Biochemist: The target is a type II toxin-antitoxin system RelE family toxin from Nocardiaceae: MTPNRYSVTFTSSAKRDLKKIAKHDRKLATDLLDFAENLGGNPRPHGCTKLTDREGYRVRFGDFRILYLVLDKEVEVHVFRVGDRKEVY

The starting antibody Fv is: VH: EVKLEESGGGLVQPGGSMKLSCAASGFAFSYHRINWVRQSPEKGLEWVAEILPTLLGDAIYYAESVKERFTILRDDSKSSVYLQMNSLRAEDTGIYYCSRKLVVLSDGGYLYMGVWGAGTTVTVSS VL: DIQMTQSPTSLSASVGETVTITCRTSENINNKLTWYQQKQGKSPQVLVYNAANLADGVPSRFSGSGSGTQYSLKINSLQPEDFGTYYCQHNYGPVYTFGGGTKLEIK

Modelled complex:
Amino acid sequence: MTPNRYSVTFTSSAKRDLKKIAKHDRKLATDLLDFAENLGGNPRPHGCTKLTDREGYRVRFGDFRILYLVLDKEVEVHVFRVGDRKEVY
Amino acid sequence: EVKLEESGGGLVQPGGSMKLSCAASGFAFSYHRINWVRQSPEKGLEWVAEILPTLLGDAIYYAESVKERFTILRDDSKSSVYLQMNSLRAEDTGIYYCSRKLVVLSDGGYLYMGVWGAGTTVTVSS
Amino acid sequence: DIQMTQSPTSLSASVGETVTITCRTSENINNKLTWYQQKQGKSPQVLVYNAANLADGVPSRFSGSGSGTQYSLKINSLQPEDFGTYYCQHNYGPVYTFGGGTKLEIK
Repeated sequence: MTPNRYSVTFTSSAKRDLKKIAKHDRKLATDLLDFAENLGGNPRPHGCTKLTDREGYRVRFGDFRILYLVLDKEVEVHVFRVGDRKEVY
Repeated sequence: EVKLEESGGGLVQPGGSMKLSCAASGFAFSYHRINWVRQSPEKGLEWVAEILPTLLGDAIYYAESVKERFTILRDDSKSSVYLQMNSLRAEDTGIYYCSRKLVVLSDGGYLYMGVWGAGTTVTVSS
Repeated sequence: DIQMTQSPTSLSASVGETVTITCRTSENINNKLTWYQQKQGKSPQVLVYNAANLADGVPSRFSGSGSGTQYSLKINSLQPEDFGTYYCQHNYGPVYTFGGGTKLEIK
């Protein structure tokens, strides 16, 4: 039995975040993109944290955080922020 | 099923040109980087080039041995990557693979070349 | 570019023996090293990532170790299906370099 994979999309804000990171380190930005897209295979991986003041989750990649929504009915992951932990609150 | 399939190899004379294709399926191609890696008996595996997702700009990296002779290109509408090879030399002979990195989510992430095609053979000989 | 020196270049061993393959790097790669196995006529397959972590489905007789500029792949209790070529690769920096490979032949 093949497990269901969630479709991963990026908001305009998340895309701007990634492009900003890419201006200084394109390999890092690409690693973050690959990691975020892989959430489609496991939207609630070990180490994800549910956000307290809004809907969604965050996961850690080094000093960076990826913030996203999991829409289980739609089978979708929506990434809405990517950034250094100090900048994503 | 995630798949990569190379094509376009064959016999070519030194100084000639050849274009390889890598067709991808089973994943969101536009969000992923793709690599070319070649293999010969003399050198083993040798990384050739990487193209990053279009979203992040036209970031392309080449091994020094192929720089200015090879061009990597992507066409997201066809889920394909190409390798245009010019000014070919005998030492460019080998099996050419395209490869996609996979991500391990634990421990803050790690990437390795986890999806490979079967390869296409390029022979540069008179 | 980071130089990768893999040894030995070739190795013959009997089933049941333990073998070790080494990979030295010209600079510290912070454990960003991957080991691949390639069987004759097939594309490479990952064995070990991040220096010491086994990939899914890899038998526990394989182990990776090392840090800094020196890394090792150990195969305990060698089996006939372990015949093939082994490569290290660093994942540190904008270009990627493979070791020269180790051809493992079963006596």

Where do they meet?

Structural biologist: Mainly on the target's helices, from Lys15 to Leu39, with nearby strand residues such as Phe10. Numbering is sequential along each chain; H: and L: mark the binder's heavy and light chains, and target residues have no prefix. All structures and binding effects here are predictions, not experimental findings. Each step edits the template, meaning the best design so far.

Biochemist: L:Tyr96 in CDR-L3 hydrogen-bonds to Lys27. Does L:Tyr96→Lys make a weaker binder?

Structural biologist: Yes, a weaker one is predicted. The hydrogen bond gives way to a positive charge beside Lys27, and H:Lys101 ends up close by too. Repulsion is the likely cost.

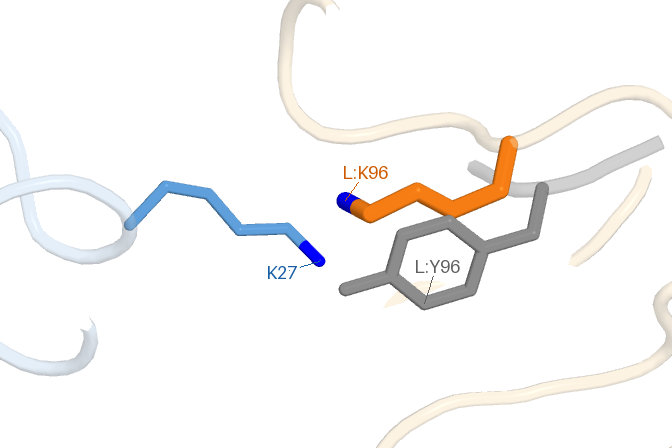
L:Tyr96→Lys beside Lys27, with the old side chain gray, the new one orange and target residues blue. Throughout, dashed lines are the polar contacts of just the one model drawn; the discussion ignores those that don't recur across predictions.

Biochemist: H:Leu56 in CDR-H2 rests against Leu18, Ala22, Ala29, Thr30 and Leu33. With only H:Leu56→Ile, would binding stay the same?

Structural biologist: No, it is predicted to increase, so this becomes the template. Isoleucine gives up Leu18 and Ala22, keeps the others and reaches Arg26. Its branching near the backbone may fit this helix better.

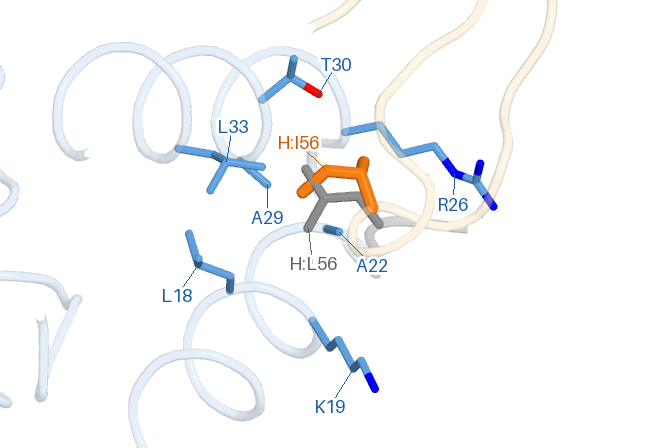
H:Leu56→Ile among Leu18, Ala22, Arg26, Ala29, Thr30 and Leu33.

Biochemist: H:Arg33 in CDR-H1 touches Thr30 and forms a salt bridge with Asp31. Is H:Arg33→Gln a weaker or stronger partner?

Structural biologist: Weaker, the predictions suggest. Neutral glutamine keeps Thr30 but loses the salt bridge. H:Lys101 pairs with Asp31 instead, apparently without making up the loss.

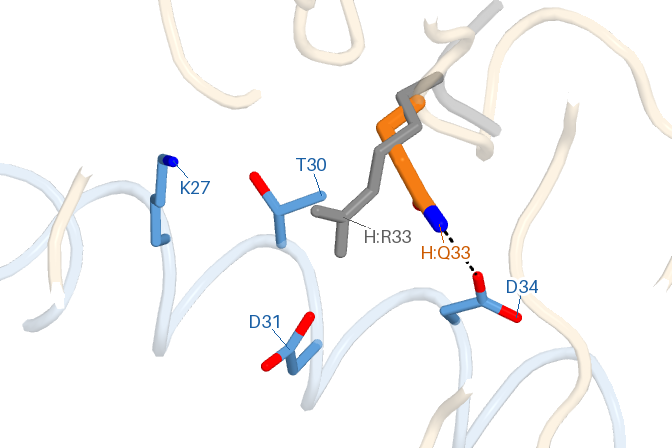
H:Arg33→Gln near Thr30, Asp31 and Asp34.

Biochemist: H:Val103 in CDR-H3 lies against Asp34. True or false: with H:Val103→Tyr, the binder no longer matches the template.

Structural biologist: True, it is predicted to bind far less well. No reliable complex emerges, so I can only guess that the ring is too bulky here.

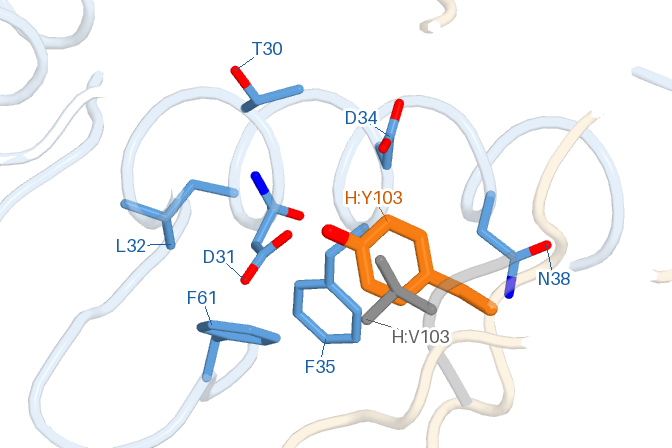
H:Val103→Tyr near Asp34, Phe35 and Asn38.

Biochemist: H:Leu55 in CDR-H2 contacts Lys15, Lys19 and Leu33. Is complex formation favored or disfavored by H:Leu55→Glu?

Structural biologist: Disfavored, as modelled. Glutamate pairs with neither lysine and only grazes Leu33. The lysines seem to offer their hydrocarbon stems for packing, which suits leucine better.

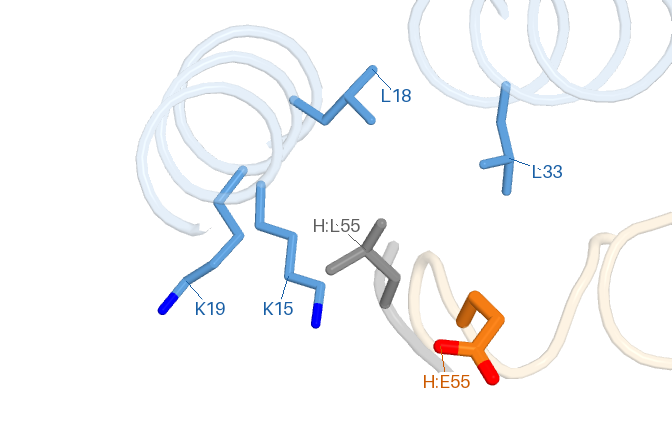
H:Leu55→Glu near Lys15, Lys19 and Leu33.

Biochemist: H:Tyr31 in CDR-H1 covers Phe10, Leu33 and Glu37. Does H:Tyr31→Ile weaken binding?

Structural biologist: Yes, in the predictions. Isoleucine retains only Glu37, and neighboring H:His32 loses its hydrogen bonds to Asp34 and Glu37. The shorter side chain probably cannot span the hydrophobic patch.

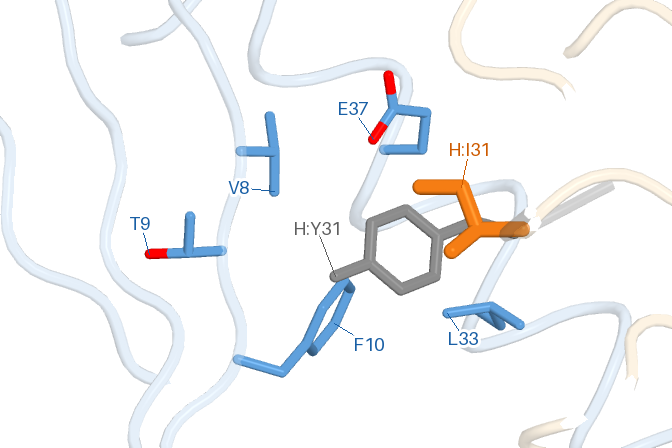
H:Tyr31→Ile near Phe10, Leu33 and Glu37.

Biochemist: This step combines H:Leu55→Lys, H:Ser106→Trp and H:Leu111→Asp. H:Leu55 contacts Lys15, Lys19 and Leu33; in CDR-H3, H:Ser106 grazes Phe35 and Arg60, and H:Leu111 grazes Asp31. Would binding stay the same?

Structural biologist: No, it is expected to drop sharply, and the binder finds no dependable placement. Lysine near lysines, aspartate near aspartate, or tryptophan's bulk could each be responsible.

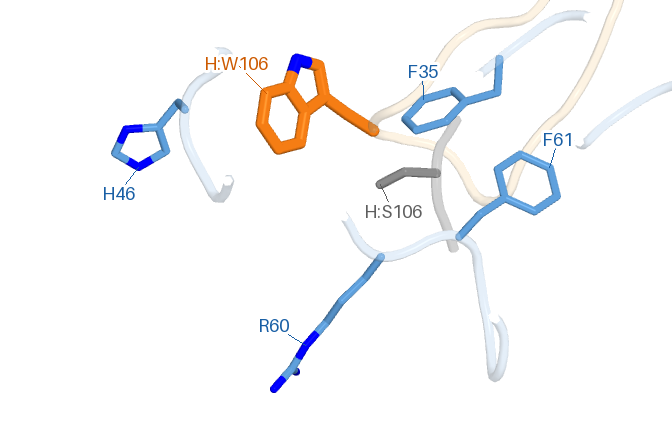
H:Ser106→Trp, laid onto the earlier design's pose, near Phe35, Arg60 and Phe61.

Biochemist: Back to H:Tyr31, over Phe10, Leu33 and Glu37. Is H:Tyr31→Met a weaker or stronger partner?

Structural biologist: Weaker, by prediction. Methionine reaches the same residues, so its contact partners don't explain that. A flexible chain may support the surrounding packing less well than a ring: H:Leu55 loses Leu33, and H:Ile56 loses Thr30.

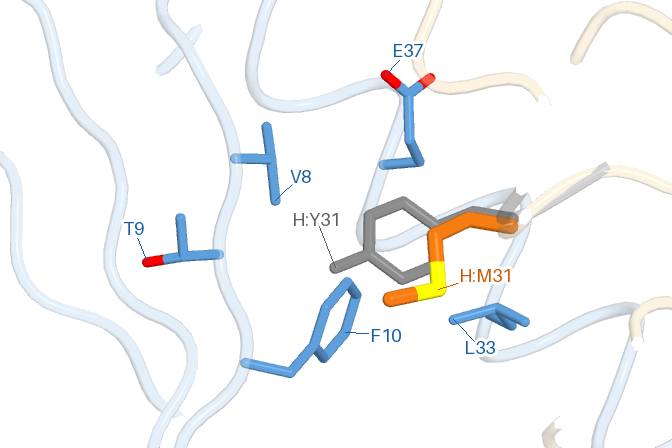
H:Tyr31→Met near Phe10, Leu33 and Glu37.

Biochemist: Now H:Arg33→Ile, H:Val103→His and H:Ser106→Trp together. The arginine touches Thr30 and pairs with Asp31, the valine meets Asp34, and the serine brushes Phe35 and Arg60. True or false: binding falls below the template's.

Structural biologist: True, far below in the modelling, with no credible arrangement. Losing the arginine's charge and enlarging position H:103 echo earlier setbacks, but I cannot separate the edits.

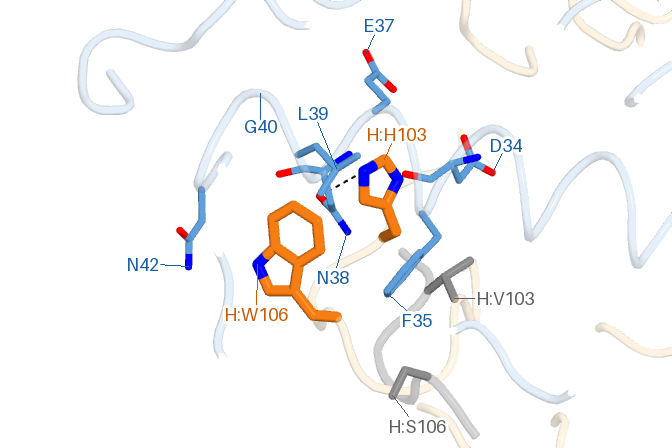
H:Val103→His and H:Ser106→Trp near Asp34, Phe35 and Asn38.

Biochemist: H:Leu105 in CDR-H3 has no consistent target contact in this template. Does H:Leu105→Met favor or disfavor the complex?

Structural biologist: It is predicted to favor it, and is carried forward. Methionine settles against Phe35, Asn38 and Leu39. Its longer, unbranched chain probably reaches this largely hydrophobic patch more easily.

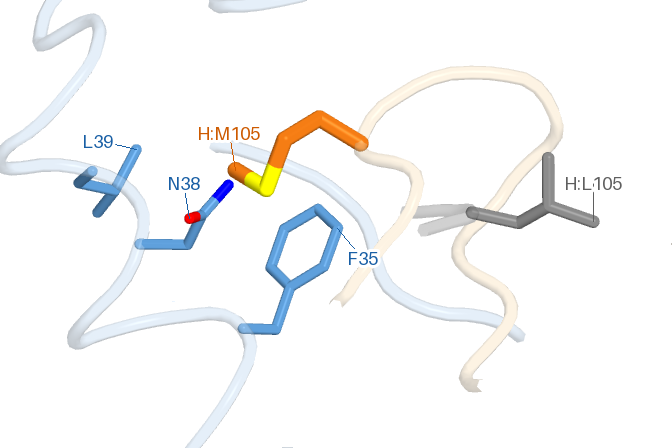
H:Leu105→Met, with the old binder laid onto the new pose, near Phe35, Asn38 and Leu39.

Biochemist: H:Tyr31 still covers Phe10, Leu33 and Glu37. Does H:Tyr31→Glu make a weaker binder?

Structural biologist: Yes, a much weaker one is predicted. Phe10 and Leu33 lose their partner, the new carboxylate sits against Glu37, and H:His32 loses its hydrogen bonds. Repulsion probably compounds the lost packing.

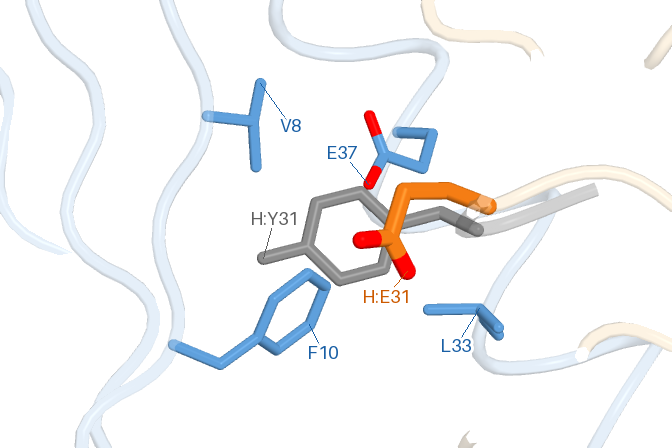
H:Tyr31→Glu near Phe10, Leu33 and Glu37.

Biochemist: H:Ala28 in CDR-H1 just brushes Glu37. With H:Ala28→Pro alone, would binding stay the same?

Structural biologist: Yes, about the same is expected, so the template stands. Proline lies more fully against Glu37, but that contact seems to add little.

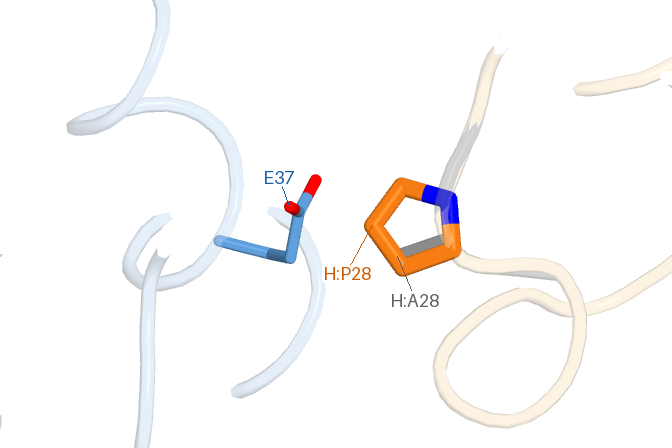
H:Ala28→Pro beside Glu37.

Biochemist: Next come H:Tyr31→Gln, H:Val104→Ile and L:Tyr96→Phe together. H:Tyr31 covers Phe10, Leu33 and Glu37, H:Val104 in CDR-H3 skims Phe35, and L:Tyr96 hydrogen-bonds to Lys27. Weaker or stronger?

Structural biologist: Much weaker, as computed, with no trustworthy binding geometry. Both the ring over Phe10 and the hydroxyl serving Lys27 disappear. Either could matter, though no edit is isolated.

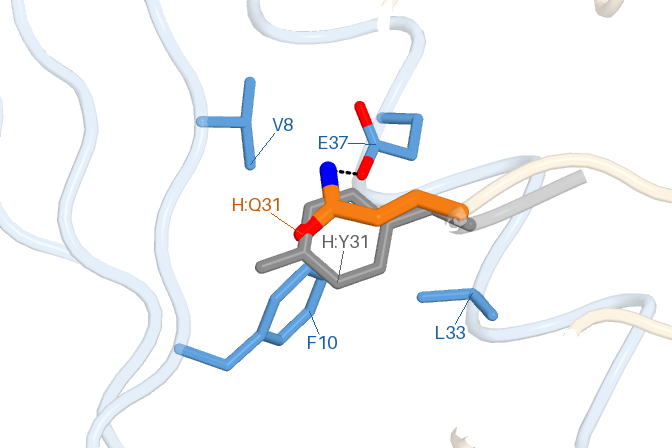
H:Tyr31→Gln near Phe10, Leu33 and Glu37.

Biochemist: H:Met105 rests on Phe35, Asn38 and Leu39. True or false: H:Met105→Ile binds less well than the template.

Structural biologist: True, according to the predictions. Isoleucine keeps Phe35 and Asn38 but trades Leu39 for Pro45. Like leucine, it is branched and shorter than methionine, so reaching Leu39 may be what counts.

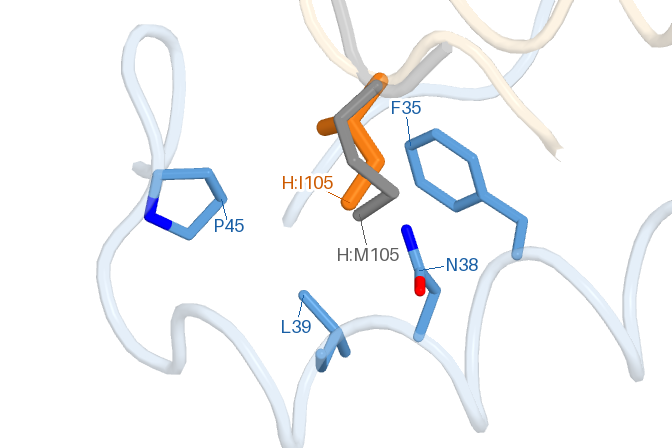
H:Met105→Ile near Phe35, Asn38, Leu39 and Pro45.

Biochemist: Consider H:Ala28→Pro with H:Leu102→Ala and H:Leu111→Phe. H:Ala28 brushes Glu37; in CDR-H3, H:Leu102 has no persistent target contact, while H:Leu111 now meets Asp31, Asp34 and Phe61. Is the complex favored or disfavored?

Structural biologist: Favored, by prediction, and all three edits enter the template. Proline leans on Glu37, alanine makes no lasting contact, and phenylalanine keeps leucine's partners. Aromatic packing against Phe61 might help, and proline alone changed little, but no single edit can take the credit.

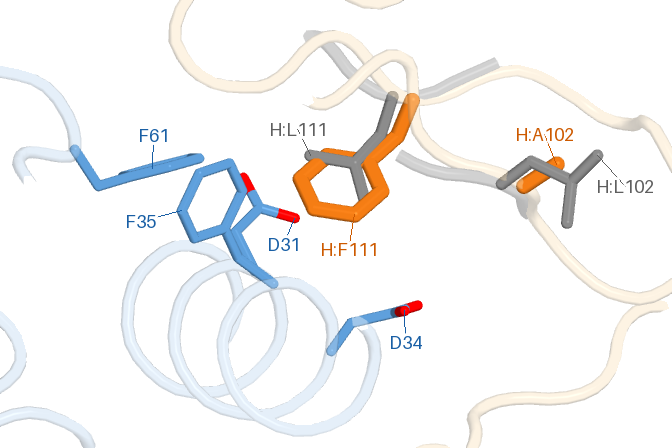
H:Leu111→Phe and H:Leu102→Ala, with Asp31, Asp34, Phe35 and Phe61.

Biochemist: H:Gly108 in CDR-H3 lightly touches Phe35 and Phe61. Does H:Gly108→Asn weaken binding?

Structural biologist: Not weaker, just about equivalent in the predictions, so glycine stays. Asparagine hydrogen-bonds to the Gly62 backbone, and H:Asp107 gains a salt bridge with Arg60. The cost of shedding water may offset these polar gains.

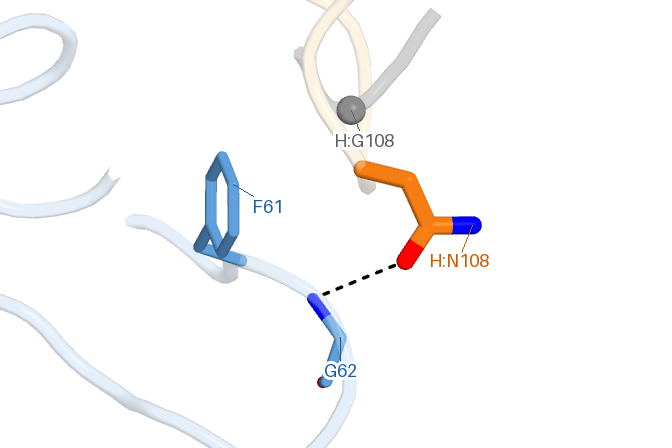
H:Gly108→Asn near Phe61 and Gly62.

Biochemist: Take H:Gly108→Asp, H:Phe111→Tyr and L:Gly93→Ala together. H:Gly108 skims Phe35 and Phe61, H:Phe111 lies against Asp31, Asp34 and Phe61, and L:Gly93 in CDR-L3 brushes Lys27. Would binding stay the same?

Structural biologist: No, a large decrease is predicted, and the binder's placement becomes uncertain. An added charge, a buried hydroxyl or lost glycine flexibility might be to blame; this step cannot distinguish them.

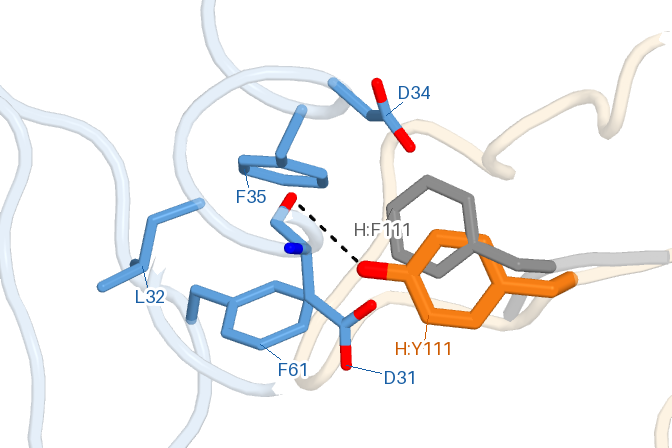
H:Phe111→Tyr near Asp31, Asp34, Phe35 and Phe61.

Biochemist: Which design comes out best?

Structural biologist: The one carrying H:Ala28→Pro, H:Leu56→Ile, H:Leu102→Ala, H:Leu105→Met and H:Leu111→Phe. It has a confidently modelled interface and is predicted to bind far better than the start.

Its sequence is: VH: EVKLEESGGGLVQPGGSMKLSCAASGFPFSYHRINWVRQSPEKGLEWVAEILPTLIGDAIYYAESVKERFTILRDDSKSSVYLQMNSLRAEDTGIYYCSRKAVVMSDGGYFYMGVWGAGTTVTVSS VL: DIQMTQSPTSLSASVGETVTITCRTSENINNKLTWYQQKQGKSPQVLVYNAANLADGVPSRFSGSGSGTQYSLKINSLQPEDFGTYYCQHNYGPVYTFGGGTKLEIK

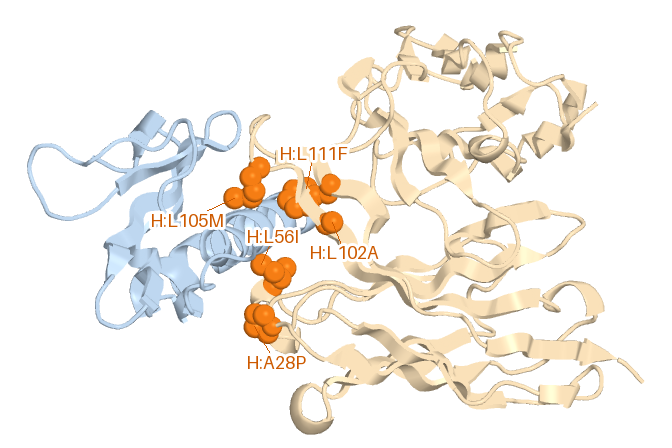
The whole final complex, with the target pale blue, the binder pale orange and side chains that differ from the start as orange spheres.

Biochemist: So what does this target want from a binder?

Structural biologist: The predictions favor well-fitted hydrophobic side chains around a complementary set of charges. For packing, they prefer H:Tyr31 over Phe10 and Leu33, H:Leu55 against Lys15 and Leu33, H:Ile56 along the helix at Ala29 and Thr30, and H:Met105 reaching Phe35 and Leu39. A compact valine suits H:103, and H:Phe111 beside Phe61 belongs to a favorable combination.

Among the polar contacts, they favor positive H:Arg33 facing Asp31 and Asp34, and the L:Tyr96 hydrogen bond to Lys27. H:Glu50 also pairs with Lys27, and H:His32 hydrogen-bonds to Glu37, though neither is edited.

They argue against like charges beside Lys27 or Glu37, a large ring at H:103, and trading hydrophobic packing for charge, even beside the target's lysines.